# Side-chain replacements in a nanobody against a Nif11 domain-containing protein

The target is a bacterial Nif11 domain-containing protein.

Target sequence: MEREAFERFRQRVLEDTALQKALRDTPDTATFLARAVALGAAQGCHFTAEDVQEALREARRAWRERWI

Starting nanobody, numbered sequentially along the chain: QVQLVETGGGLVQPGGSLRLSCAASGFSLIFLIVGWARQVPGKGLEWVSYIDQLKEAFYQSSVKGRFTISRDNAKSTVYLQMNSLKPEDTAVYYCARDGGSYYGGSYYYGEDYWGQGTQVTVSS

Backbone model:
Amino acid sequence: MEREAFERFRQRVLEDTALQKALRDTPDTATFLARAVALGAAQGCHFTAEDVQEALREARRAWRERWI
Amino acid sequence: QVQLVETGGGLVQPGGSLRLSCAASGFSLIFLIVGWARQVPGKGLEWVSYIDQLKEAFYQSSVKGRFTISRDNAKSTVYLQMNSLKPEDTAVYYCARDGGSYYGGSYYYGEDYWGQGTQVTVSS
Repeated sequence: MEREAFERFRQRVLEDTALQKALRDTPDTATFLARAVALGAAQGCHFTAEDVQEALREARRAWRERWI
Repeated sequence: QVQLVETGGGLVQPGGSLRLSCAASGFSLIFLIVGWARQVPGKGLEWVSYIDQLKEAFYQSSVKGRFTISRDNAKSTVYLQMNSLKPEDTAVYYCARDGGSYYGGSYYYGEDYWGQGTQVTVSS
């Protein structure tokens, strides 16, 4: 489970405008995920697209539980 | 400072359309969920729509097919296109973002951030 690596990467993105710009304007989901994985690896944060999708699904579920 | 500002509300006739905007400042929308809720007169707050970090959109059943949520990460803005408006859509519409954060490598709930709201009135 590479969830912790993705979570570290998310934090770095929140703090780094260059990473934000690199992820900001992707044309589709596949490109966004591939870029996140590549940028993560460059930051020493090794995770897969599946790890990202699982993490985001968890955040989405938690959101729904707060609102619905 | 983190801010969300809703614009685009107004008075419109039944069957009309409005486009709401939620402009974010002080933070990036990347990896964040953003959504819309509404306060209907005489009722509680109800969710309307949200868009996740991968641009997947979700809708309350009463608005599905009529409302479209989208996000423009370059402009730090989320939109709600409201078509085929009905009198029951009359409400103050609020934009909100996920207030959760990472702490020690784990995701934790936080208080979601809210805008001040924009009034939508659908009346003949």

All structures and outcomes here are computed predictions, not measurements, and real binding may differ.

## Y50D and A96Y

Binder Y50, in CDR2, rests against target R60, W63 and R64, while A96, in CDR3, touches target W67. Is replacing them with aspartate and tyrosine expected to hurt binding?

Prediction: No, the pair is essentially neutral, and is not kept. D50 retains target R60 and forms a salt bridge with R64, while Y96 hydrogen-bonds to target W63. New polar contacts may offset lost packing.

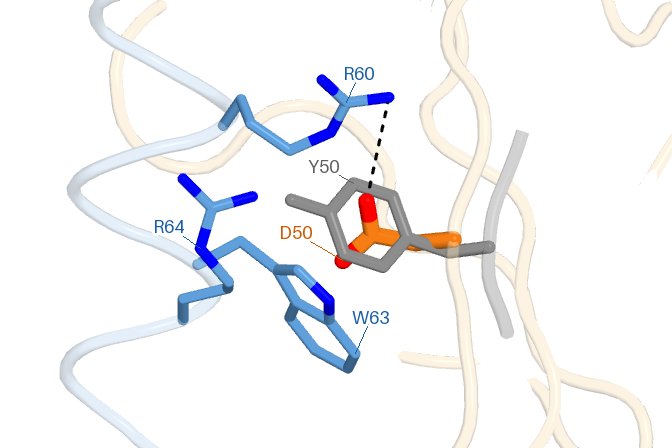
Y50D beside target R60, W63 and R64, with the old side chain gray, the new one orange and target residues blue. The close-ups each come from a single predicted structure, whose polar contacts are dashed; the text counts only contacts that most of the models share.

## A96M and D98W

In CDR3, binder A96 touches target W67, and D98 meets target W63 and pairs with R66. What is the net effect of methionine and tryptophan here?

Prediction: Essentially none, so the starting design stays. M96 contacts target W63 and W67, and W98 covers target A59, A62 and W63. Added nonpolar contact may compensate for the lost salt bridge.

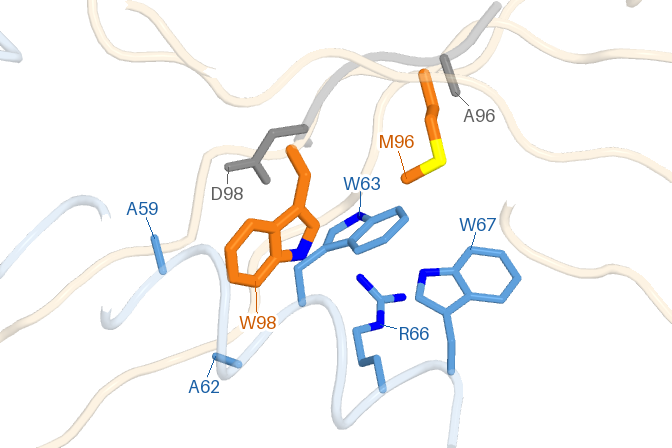
A96M and D98W with target A59, A62, W63, R66 and W67.

## Y109S

Binder Y109, in CDR3, lies against target A62 and R66 and hydrogen-bonds to E65. Could serine cost the binder some grip?

Prediction: No, the modelled grip stays about as before, and the variant is set aside. S109 only grazes target R66, suggesting that the tyrosine contributes little in this design.

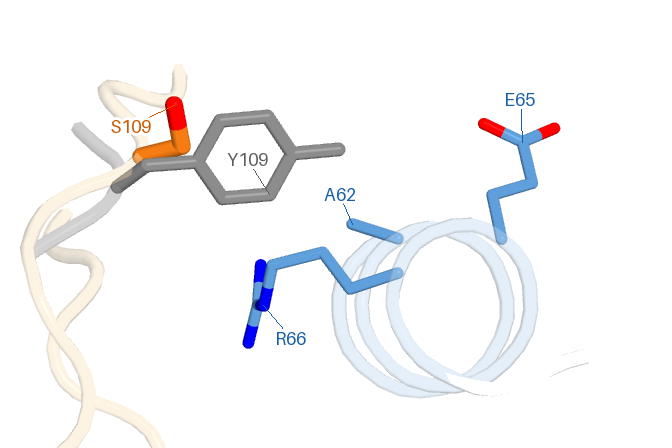
Y109S with target A62, E65 and R66.

## L32W

Binder L32, in CDR1, just brushes target R10. Assume it becomes tryptophan: is binding predicted to drop?

Prediction: No, it stays about level, and leucine remains. W32 settles against target R10 and L14, but the extra contact brings no clear benefit.

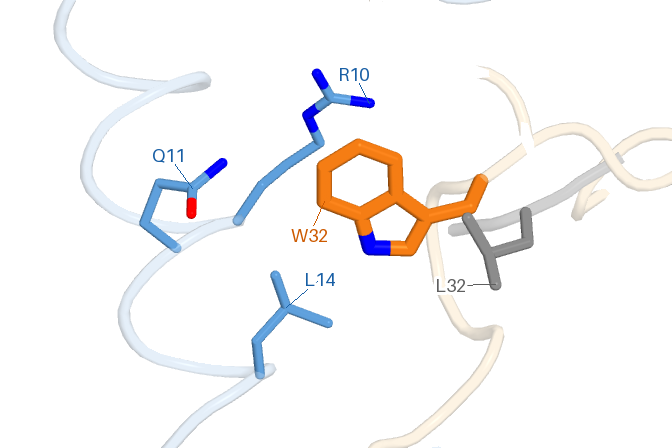
L32W with target R10, Q11 and L14.

## K55S

Binder K55, in CDR2, makes no lasting contact with the target. Would serine hurt binding?

Prediction: No, it is expected to help, and this variant becomes the best design so far. S55 also lacks a stable contact, but nearby binder Q53 gains hydrogen bonds to target R60 and the L56 backbone. The benefit may be indirect, through the loop's positioning.

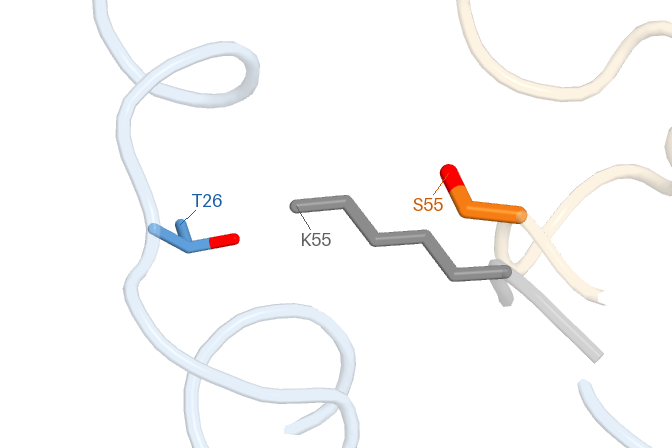
K55S with target T26.

## F27T

Binder F27, in CDR1, scarcely reaches target L14. What is the net effect of threonine here?

Prediction: A large gain in computed binding, and F27T is carried forward. T27 is just as peripheral, but the backbone of binder G100 gains a hydrogen bond to target R10, and binder R97 no longer sits near that like charge. Removing the ring may let neighboring loops settle more favorably.

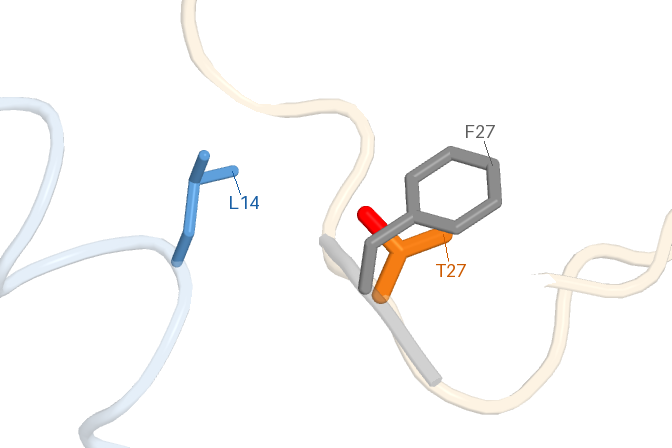
F27T with target L14.

## Y50N

Binder Y50 now leans on target W63, R64 and W67. Could asparagine weaken the binder's hold?

Prediction: Yes, the modelled hold loosens, so tyrosine stays. N50 touches target R60 and W63 and hydrogen-bonds to the R60 backbone, but loses R64 and W67. A small amide probably covers this stretch of helix less well.

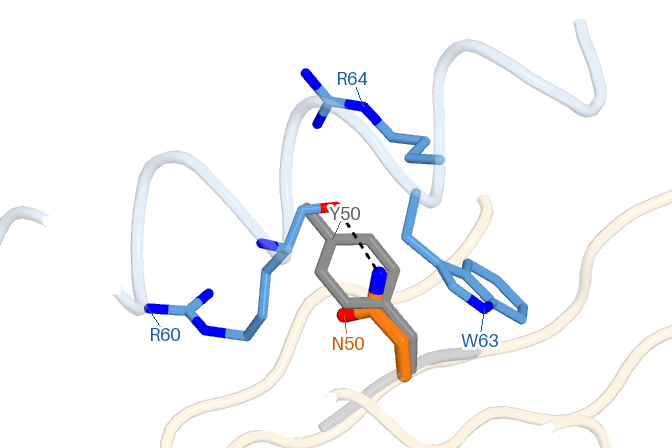
Y50N with target R60, W63 and R64, the old binder overlaid on the new pose.

## L32Y and G104S

Binder L32 skims target R10 and L14, and G104, in CDR3, skims target E4. Suppose they become tyrosine and serine: is binding predicted to fall?

Prediction: No, it rises, and both replacements join the best design so far. Y32 packs against target R10 and L14, and the S104 backbone hydrogen-bonds to target E4. Either could explain the gain, since neither is tried alone.

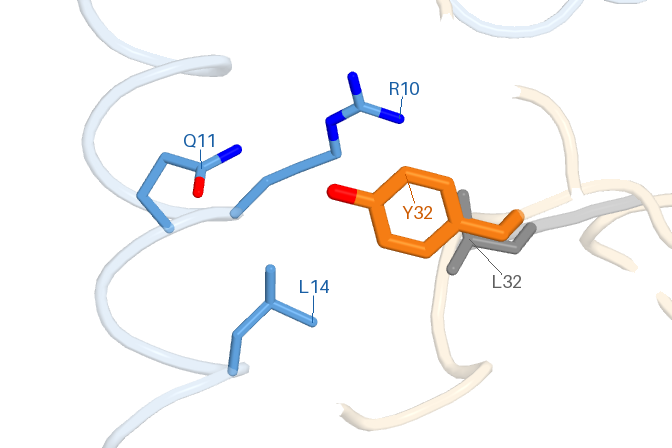
L32Y with target R10, Q11 and L14.

## Y109S, revisited

Binder Y109 still contacts target A62 and R66. Does serine hurt in the best design so far?

Prediction: Yes, computed binding suffers, and the variant is dropped. S109 hydrogen-bonds to target R66 but gives up the ring's packing. The same replacement is neutral in the starting design, so its cost apparently depends on the surrounding interface.

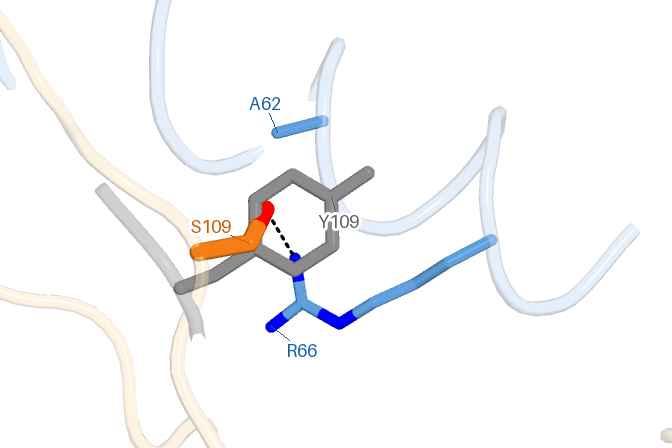
Y109S with target A62 and R66.

## S101R

Binder S101, in CDR3, lightly touches target E7 and R10. What does arginine do to binding overall?

Prediction: It brings a large modelled loss and is not kept. R101 lies against target E7 without forming a salt bridge, and binder Q53 loses its hydrogen bonds to the target. Bulk and positive charge near target R10 may be responsible.

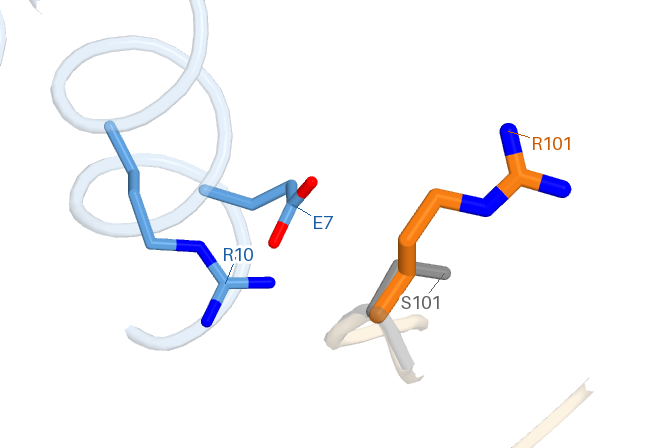
S101R with target E7 and R10.

## Y102F

Binder Y102, in CDR3, nestles among target R3, F6, E7, R10 and A55, hydrogen-bonding to the A55 backbone. Could phenylalanine cost some grip?

Prediction: Yes, the expected grip loosens sharply, so tyrosine stays. F102 keeps a backbone hydrogen bond to target E7, but loses the bond to A55 and the packing against E7 and R10. The hydroxyl probably anchors the ring.

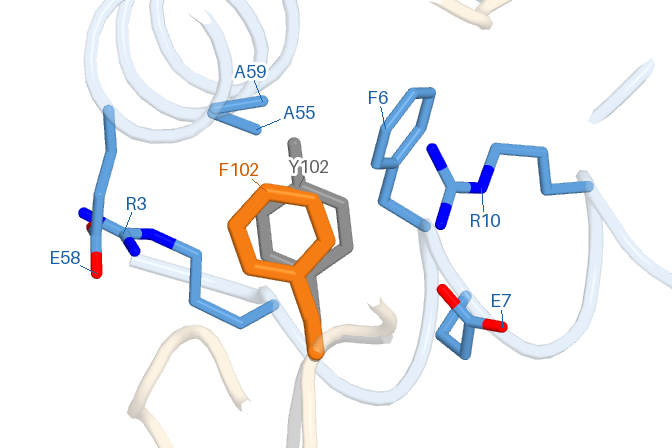
Y102F with target R3, F6, E7, R10 and A55.

## D98E

Binder D98 touches target W63 and forms a salt bridge with R66. If it lengthens to glutamate, is binding predicted to drop?

Prediction: No, it holds roughly level, and aspartate remains. E98 keeps target W63 and pairs with R10 instead, so one salt bridge seems to substitute for the other.

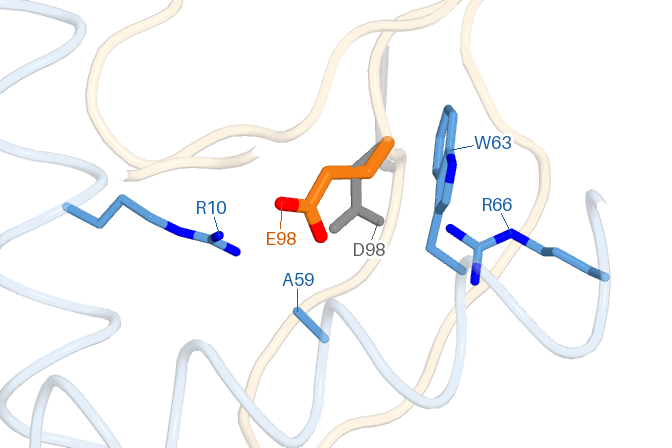
D98E with target R10, A59, W63 and R66.

## F31Y and G105Y

Binder F31, in CDR1, sits among target F6, F9, R10, L23, F32 and A36. Binder G105, in CDR3, grazes target R3. Would tyrosine at both positions hurt?

Prediction: Yes, computed binding suffers badly, and the pair is discarded. The binder cannot be placed reliably, so its new contacts are unknown. A hydroxyl in a greasy pocket or the loss of a flexible glycine could be the cause.

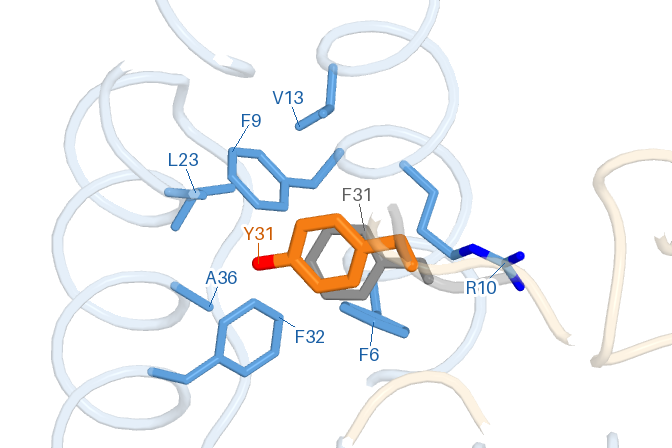
F31Y with target F6, F9, R10, V13, L23, F32 and A36.

## Y32D

Binder Y32 lies across target R10 and L14. What is the net effect of aspartate?

Prediction: A large loss in expected binding, so tyrosine stays. D32 forms a salt bridge with target R10 but leaves L14. Binder G100 loses its bond to target R10, and binder R97 again approaches that arginine. The charge pair apparently cannot repay these changes.

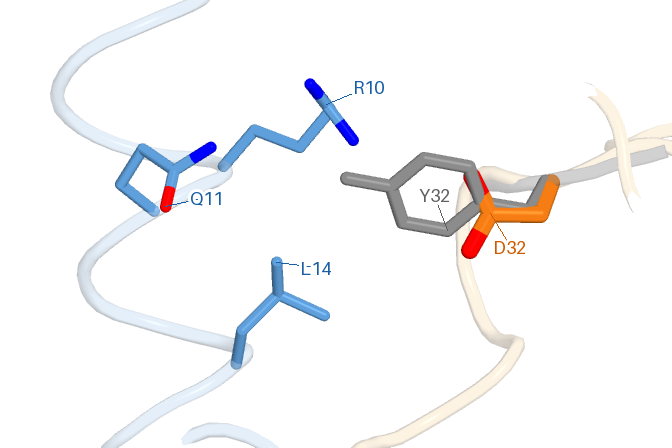
Y32D with target R10, Q11 and L14.

## Y50M

Binder Y50 currently contacts target W63 and R64. Could methionine loosen the grip?

Prediction: Yes, the modelled grip is far weaker, and the variant is dropped. M50 touches target R60 and W63, the binder shifts, and its Q53 loses its hydrogen bonds to the target. A flexible chain may position the binder less well than a ring.

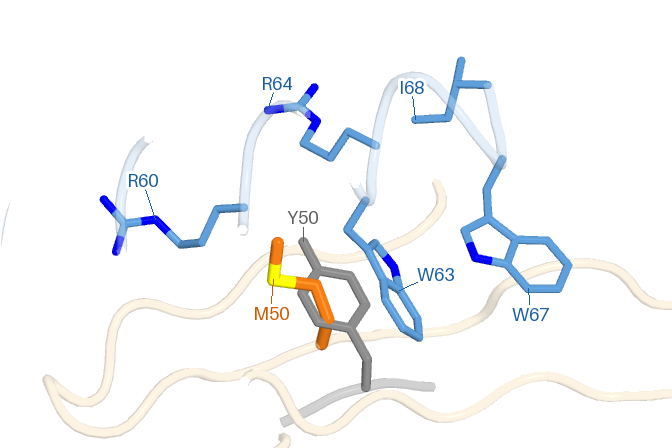
Y50M with target R60, W63, R64, W67 and I68.

## A96S

Binder A96 meets target W67, as do framework residues A37, W47 and W114. Assume serine replaces A96: is binding predicted to decline?

Prediction: Yes, steeply, so alanine stays. S96 has no consistent target contact, and binder A37 also loses target W67. A small polar group probably suits this nonpolar patch poorly, whereas larger methionine and tyrosine are tolerated in paired replacements.

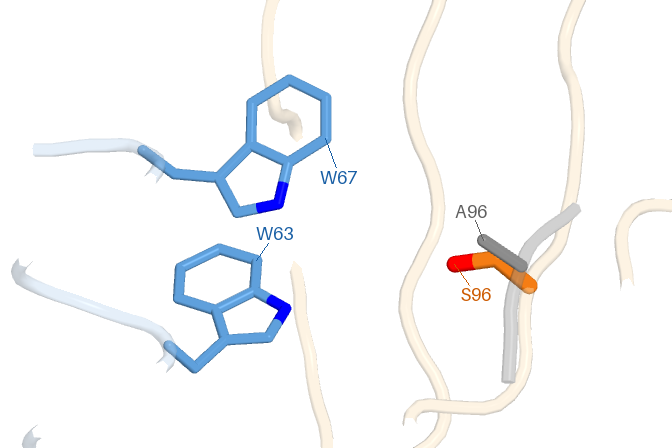
A96S with target W63 and W67.

## Y107T

Binder Y107, in CDR3, rests on target E58, A59 and A62. Does threonine hurt binding?

Prediction: Yes, computed binding suffers greatly, and the variant is not kept. T107 makes no stable contact, binder D98 loses its salt bridge, and binder Y102 loses target F6. The ring may both reach the helix and brace CDR3.

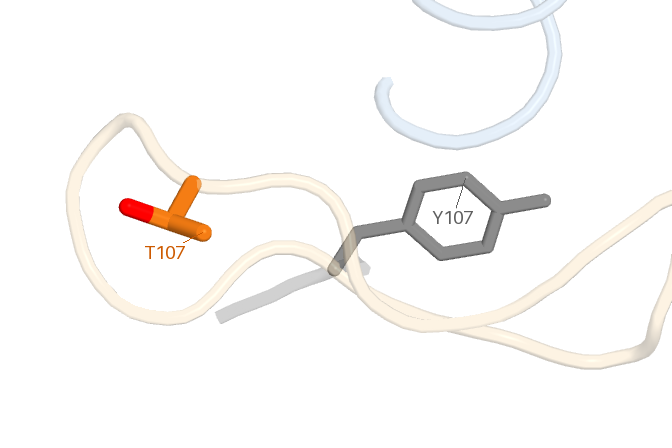
Y107T, with the old binder overlaid on the new pose and no target residue near enough to draw.

## F27T, L32Y, K55S and G104S together

The best design overall carries these four replacements. It is predicted to bind far better than the starting design, with a confidently modelled interface.

Final sequence: QVQLVETGGGLVQPGGSLRLSCAASGTSLIFYIVGWARQVPGKGLEWVSYIDQLSEAFYQSSVKGRFTISRDNAKSTVYLQMNSLKPEDTAVYYCARDGGSYYSGSYYYGEDYWGQGTQVTVSS

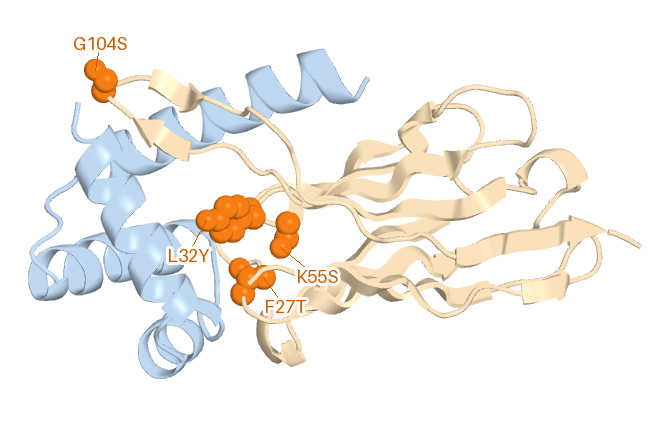
The final complex, with the target pale blue, the binder pale orange and the changed side chains as orange spheres.

## What this target wants from a binder

The predictions favor aromatic side chains against the target's helices: binder Y50 on target W63 and R64, Y107 on target E58, A59 and A62, and Y102 with its hydroxyl bonded to the target A55 backbone. Binder Y109 also matters in the improved design. Binder F31 fills a largely hydrophobic pocket, while A96 and the framework give target W67 a nonpolar seat.

They also favor small polar residues at binder positions 27 and 55, probably for indirect reasons, and Y32 together with S104. Position 98 accepts either acidic residue.

The predictions argue against trading interface tyrosines for smaller side chains, even when a new hydrogen bond or salt bridge appears, although Y50D is tolerated alongside A96Y. They likewise disfavor serine at binder position 96, arginine at 101, and F31Y combined with G105Y.